A minibinder against a carboxymethylenebutenolidase

The starting design was a 63-residue minibinder with four strands and a short terminal helix. It sat with its first strand along a strand of the target, the carboxymethylenebutenolidase of Aquicella lusitana, and its sheet against the neighbouring loops. Every structure and every effect on binding described here was computed by a predictive model, and none was measured.

Target sequence: MHDIEKRWEEHMRCEFELRDVKATMATMADHPFVNHIPTMTGGYGYEEVYQFYKNHFIPSIPADANVRSISRIVGKDKLVDELVLSFTHDREIDFMLPGIPPTHKHVELAHIVIVYFKEQKVLGEHIY

Starting binder sequence: GPPKILHTKIIRFRDLDDANDDTVVINLLEEDGKVVVEQYHMDADGKETLQKVKVHDVEDLRR

Predicted starting complex, target first:
Amino acid sequence: MHDIEKRWEEHMRCEFELRDVKATMATMADHPFVNHIPTMTGGYGYEEVYQFYKNHFIPSIPADANVRSISRIVGKDKLVDELVLSFTHDREIDFMLPGIPPTHKHVELAHIVIVYFKEQKVLGEHIY
Amino acid sequence: GPPKILHTKIIRFRDLDDANDDTVVINLLEEDGKVVVEQYHMDADGKETLQKVKVHDVEDLRR
Repeated sequence: MHDIEKRWEEHMRCEFELRDVKATMATMADHPFVNHIPTMTGGYGYEEVYQFYKNHFIPSIPADANVRSISRIVGKDKLVDELVLSFTHDREIDFMLPGIPPTHKHVELAHIVIVYFKEQKVLGEHIY
Repeated sequence: GPPKILHTKIIRFRDLDDANDDTVVINLLEEDGKVVVEQYHMDADGKETLQKVKVHDVEDLRR
């Protein structure tokens, strides 16, 4: 497994399994970025990305959320991961479904994540 | 100029009975150097709600 692929898997584990903001940030470069493109939400720079994970992303993930990779393309300093995300919509998820009250229905959707690396750390992500 | 759709994300919420799905459509539009996020929520009864979520500079797509 490529070093950046191991780093990306560690990053996702910190987000979805540990749900630990500091551990998530430790996998990232000094001047990171995150953008969920359909809603244009995220952060640019260390502090904004930290606050995004702390206040928006990690608290909003439903407890039963599951992420699985369908396919992955690994380049030199870039990776594309084709993911399926599933969950019960039991809370407002402001980075993805802003303003939609809990429907308590099941959601299963594809994500395409483009992951950028600098010196074997996650520099940033564009999530579609 | 007229708005251009750059991207559309469709999210379907499934009922356990499969009888009544909700749908959210998120459009990313380009208009006059701005990027606009629009969201439509269509509930199972066909009631639509439109919400303009954010307006950004088009250069923000490169960040």

On the binder's first strand, R14 paired backbone to backbone with target H106, while I11 and F13 packed around target L97. Binder K9 hydrogen-bonded to target H111 and to the backbone of target A110 and Y128, and binder H7 rested on target P38 and Y128. The second strand presented its even-numbered residues: D22 formed a salt bridge with target K105, V24 met target L97 and I100, I26 met target P38 and T39, and L28 met target M40. Each candidate carried one mutation and was compared with the working design, the best found up to that point.

The first candidate, D21E, was predicted to have no real effect on binding. Aspartate in this binder loop only grazed target K105, and the longer glutamate did the same. Binder D15 picked up a contact with that lysine, but the added reach at position 21 produced no salt bridge. The starting design remained the working design.

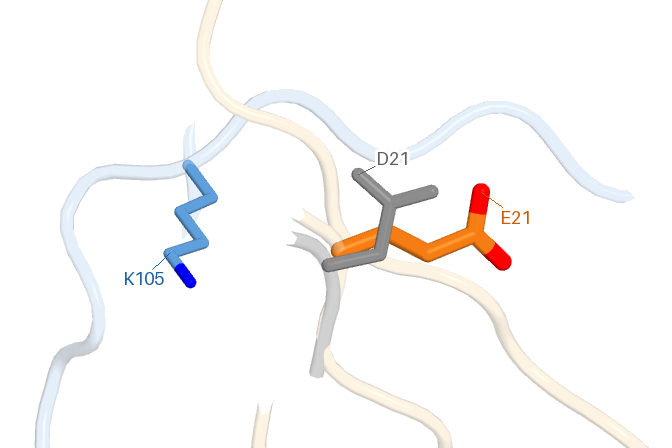
D21E beside target K105, with the old side chain in gray, the new one in orange and the target in blue. In every panel, a dashed line is a polar contact in that particular model; some don't hold up in repeat predictions, and the text doesn't count them.

H41W, on the third strand, seemed not to matter for predicted binding. Histidine and tryptophan both packed against target I100, so the larger ring found no new partner. A few contacts lapsed elsewhere, including that of binder Q39 with the same isoleucine, and the histidine was retained.

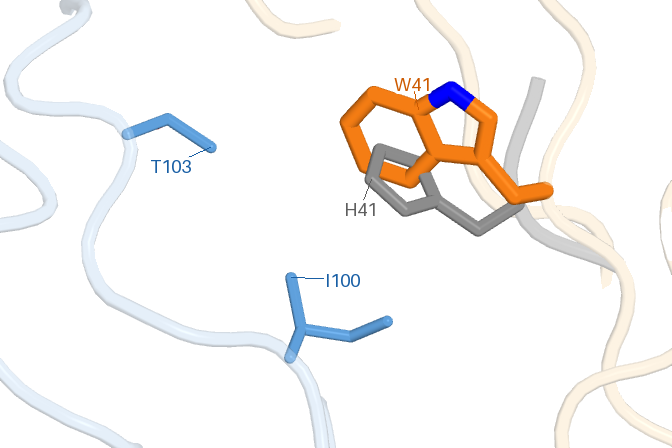
H41W with target I100 and T103.

When L28Y was put into the binder, predicted affinity fell. The leucine had lain against target M40, a good match between flexible, nonpolar side chains. A rigid ring with a polar tip may have suited that spot poorly, but the candidate could not be placed reliably on the target, so its contacts were unknown. It was set aside.

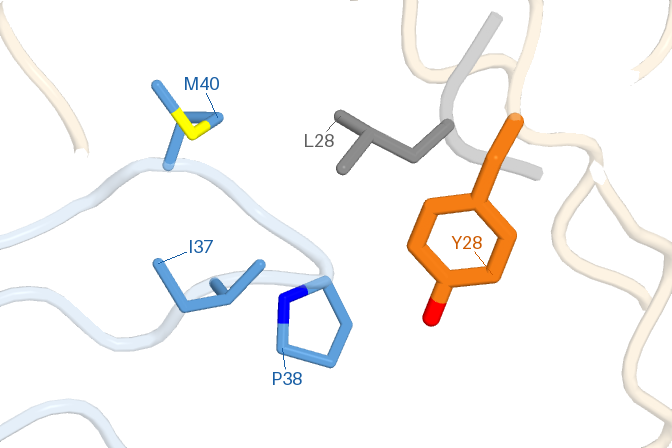
L28Y, overlaid on the earlier design's pose, with target I37, P38 and M40.

The binder with Q39E was expected to bind about as avidly as the working design. This third-strand glutamine had packed on target P98 and I100 and donated a hydrogen bond to the P98 backbone. Glutamate, similar in shape but lacking the donor, kept the packing and lost the bond, and binder K9 also lost its bond to target H111. Neither bond appeared essential in this pose. Glutamine stayed.

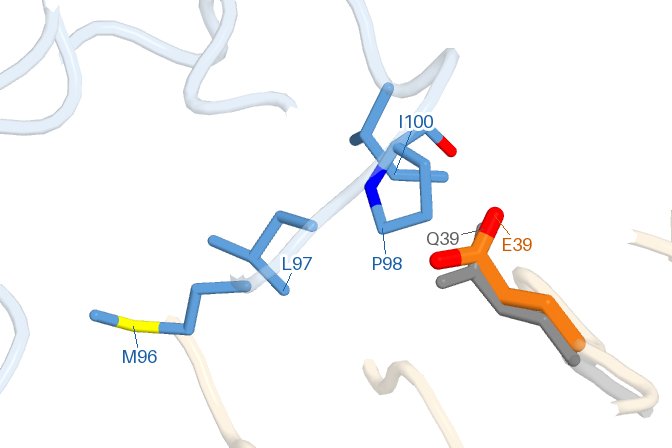
Q39E with target M96, L97, P98 and I100.

What F13L produced was tighter predicted binding. The first-strand phenylalanine had touched target H89, L97, T103, K105 and V107, and leucine kept only T103, K105 and V107. Close by, however, binder D15 now packed on target K105 and binder L16 on target H106. The smaller side chain may have let the end of the strand settle closer while still covering a nonpolar patch. This candidate became the working design.

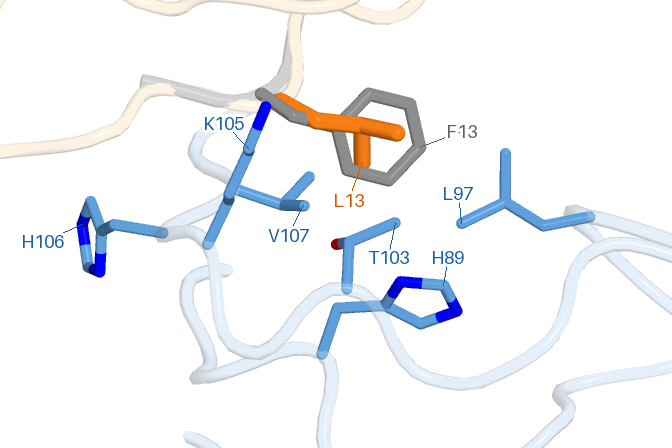
F13L among target H89, L97, T103, K105, H106 and V107.

D21N left computed binding essentially unchanged. Like the aspartate, asparagine made only glancing contact with target K105, so removing the charge broke no salt bridge. Elsewhere, binder L61 gained a contact with target I37, while binder D15, L16 and I26 gave up some packing. The mutation was not kept.

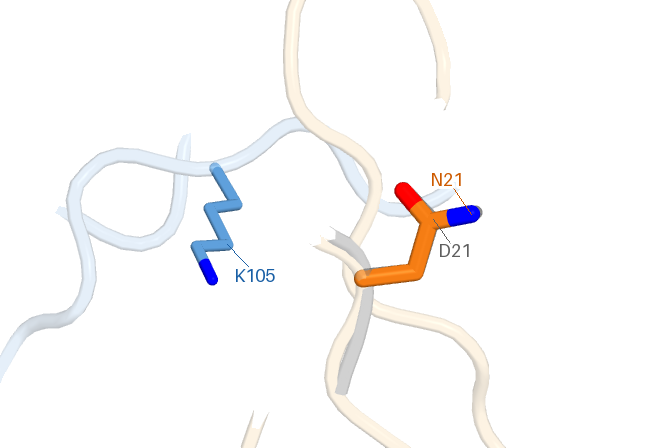
D21N beside target K105.

E30T appeared to help predicted binding greatly. Neither glutamate nor threonine at this second-strand position held a steady contact with the target, but the binder's pose shifted. Binder D21 now formed a salt bridge with target K105 and took over from binder N20 in bonding to it through the backbone. Binder K9 traded its bond to target H111 and its packing on Y128 for packing on target L109.

In the new arrangement, the second strand faced the target with its odd-numbered residues, including N27 and L29. Threonine branches at its first side-chain carbon and favors strand conformations, so it may have acted through the binder's own sheet, although the contacts did not establish the cause. The binder with F13L and E30T became the working design.

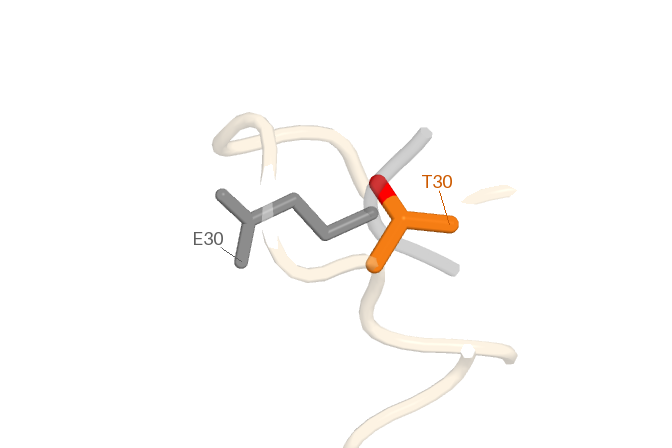
E30T, with the old binder overlaid on the new pose and no target residue near enough to draw.

With R12Y in the first strand, predicted affinity held. Arginine had only brushed target H106 and V107, and tyrosine brushed these and target E108. Side chains alternate sides along a strand, and with I11 and L13 facing the interface, this one probably pointed largely away. The arginine was left in place.

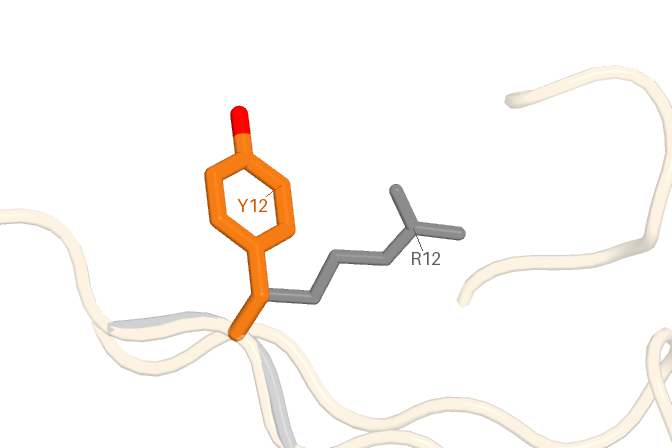
R12Y, with no target residue near enough to draw.

The N27K candidate was expected to bind far less avidly than the working design. The second-strand asparagine had hydrogen-bonded to the backbone of target M96, whereas lysine found no lasting contact. The pose shifted, the salt bridge from binder D21 to target K105 disappeared, and binder K9 and N20 returned to their earlier partners. The short amide therefore seemed to help secure the newer arrangement in a way that a long, charged chain could not. The mutation was rejected.

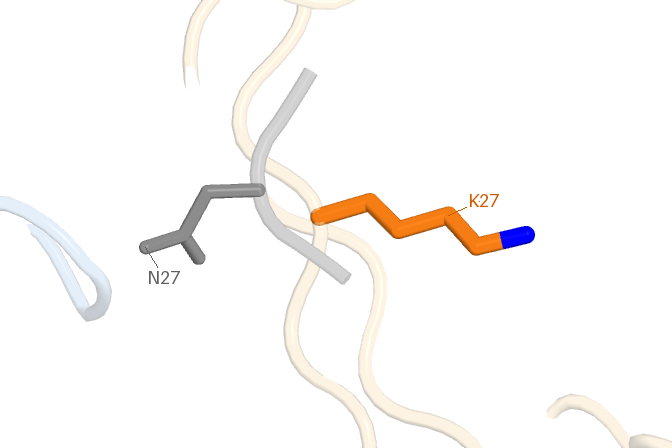
N27K, with the old binder overlaid on the new pose and no target residue near enough to draw.

H7D gave much weaker predicted binding. The histidine, early in the first strand, had packed on target P38, while aspartate scarcely reached target I37 and P38. Flat rings pack well against proline, and a small carboxylate probably both forfeited that surface and placed a charge beside nonpolar groups. The working design kept H7.

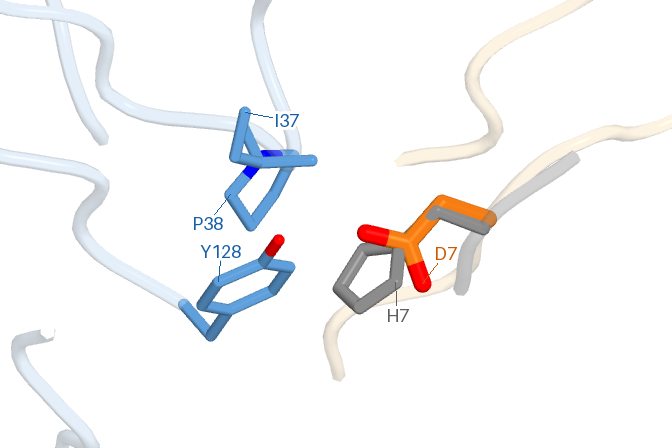
H7D with target I37, P38 and Y128.

L16M made no appreciable difference to modelled binding. Both side chains packed on target H106 from the binder loop after the first strand, and binder K9 regained contact with target Y128. Either nonpolar residue apparently sufficed here, and leucine was retained.

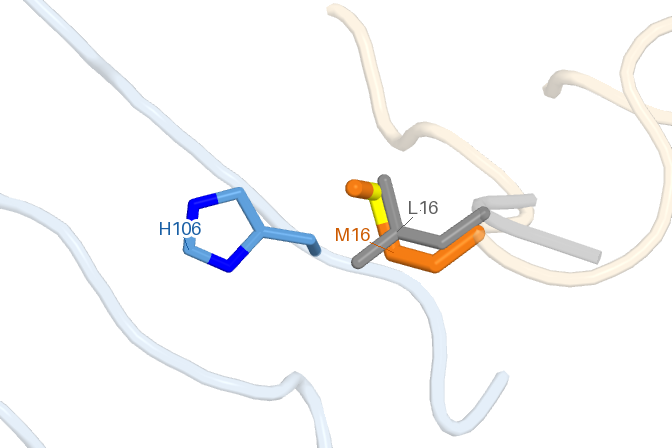
L16M against target H106.

K54R, on the fourth strand, also seemed immaterial to predicted binding. Lysine had lain just within reach of target G99. Arginine hydrogen-bonded to the G99 backbone and packed on target G99 and I100. The contacts did not explain why these additions brought no benefit, though bonds at an exposed edge must compete with water. The mutation was not carried forward.

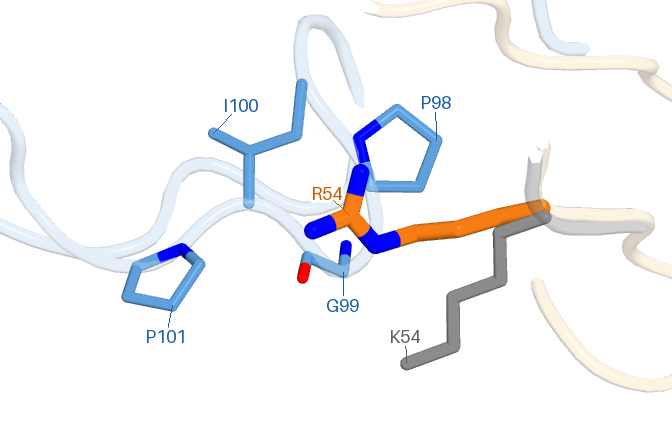
K54R with target P98, G99, I100 and P101.

On introducing V35W, computed affinity dropped steeply. The third-strand valine had packed only on target T39, whereas tryptophan also reached target T41, F95, M96 and P98. Binder H7 gained target I37, but binder K9 lost target L109, V37 lost target I100, and L61 lost target P98. The bulky ring may have propped the surfaces apart, enlarging its own contact at the expense of others. Valine stayed.

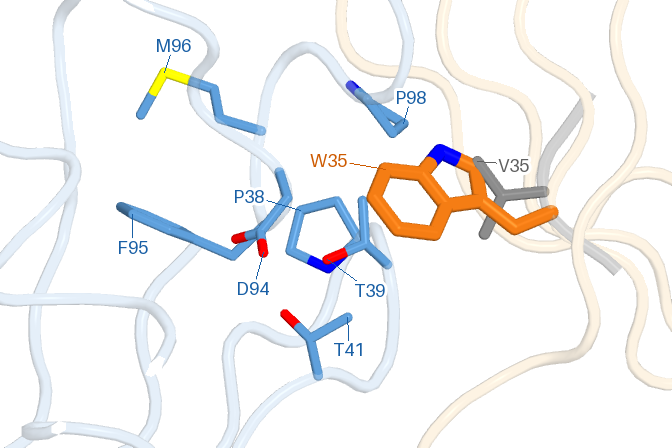
V35W among target P38, T39, T41, D94, F95, M96 and P98.

The binder with Q39R was predicted to bind much less avidly than the working design. In the current pose, glutamine only skimmed target I100, and arginine skimmed target I100 and T103. Such faint contacts did not account for so large a loss. The candidate was discarded.

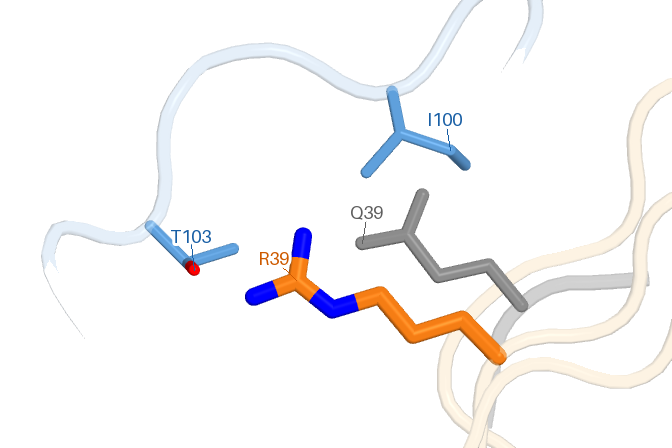
Q39R with target I100 and T103.

Q39L likewise resulted in far weaker predicted binding, and was dropped. No trustworthy pose emerged to show whether leucine reached target I100. Glutamate had been tolerated here, albeit in the earlier pose, so the position may have needed a polar side chain of about glutamine's size, perhaps for the sake of the binder's own sheet.

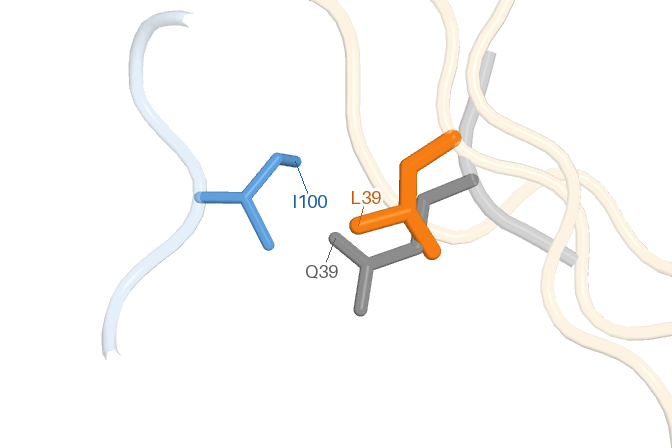
Q39L, overlaid on the earlier design's pose, with target I100.

D21N, tried again in the shifted pose, was predicted to leave binding about the same. This time there was a salt bridge with target K105 to lose. Asparagine lost it but kept the backbone hydrogen bond, which suggested that the charge pair had contributed little to the gain from E30T. The working design was unchanged.

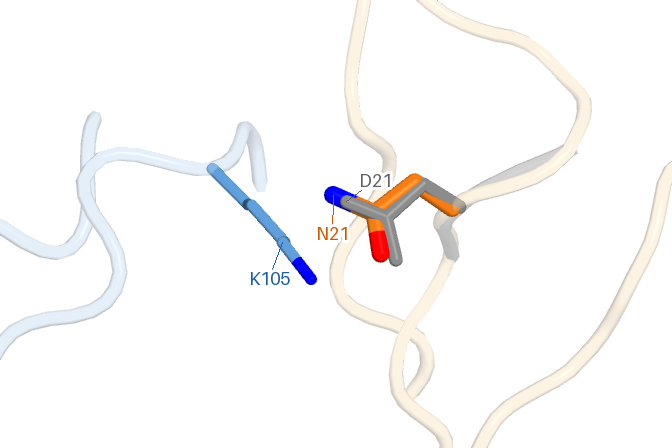
D21N with target K105.

L29E appeared to hurt predicted binding severely. The second-strand leucine had packed on target M40, and glutamate made no steady contact. Binder D21 lost its hold on target K105, to which binder N20 and D22 returned, and binder K9 moved from target L109 back to Y128. A charged group was probably a poor partner for methionine, and its effect seemed to spread across the interface. The mutation was rejected.

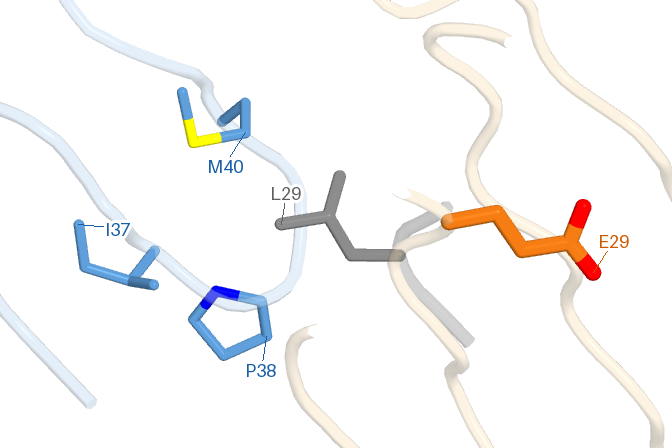
L29E with target I37, P38 and M40.

The best design overall carried F13L and E30T. It was predicted to bind far better than the starting design, and its interface was modelled with confidence.

Final binder sequence: GPPKILHTKIIRLRDLDDANDDTVVINLLTEDGKVVVEQYHMDADGKETLQKVKVHDVEDLRR

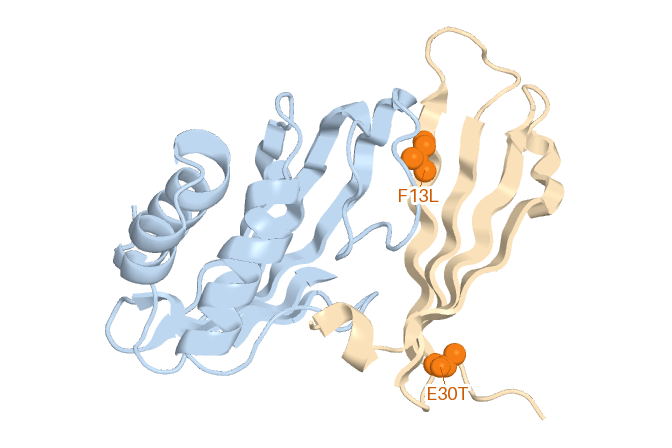
The final complex, with the target in pale blue, the binder in pale orange and the mutated side chains L13 and T30 as orange spheres.

For this target, the predictions favored a binder strand paired with target H106 through the backbone of R14 and flanked by moderately sized nonpolar residues. Binder I11 and L13 covered the patch around target L97, V107 and L109, with leucine preferred to phenylalanine at 13. Binder K9 bonded to the backbone of target A110 and Y128, although neither it nor I11 was varied. The predictions also favored a ring at binder position 7 against target P38, a short amide at 27 for the target M96 backbone, a nonpolar residue at 29 against target M40, and a small one at 35 against target T39. Threonine at 30 and glutamine at 39 mattered despite having little or no direct contact.

The changes to avoid, by the same predictions, were an acid at binder position 7 or 29, lysine at 27, tryptophan at 35, arginine or leucine at 39 and, in the starting pose, tyrosine at 28. The substitutions tried at 12, 16, 21, 41 and 54 were tolerated without gain. Across the series, a close fit of the sheet as a whole seemed to count for more than extra contacts from any single side chain.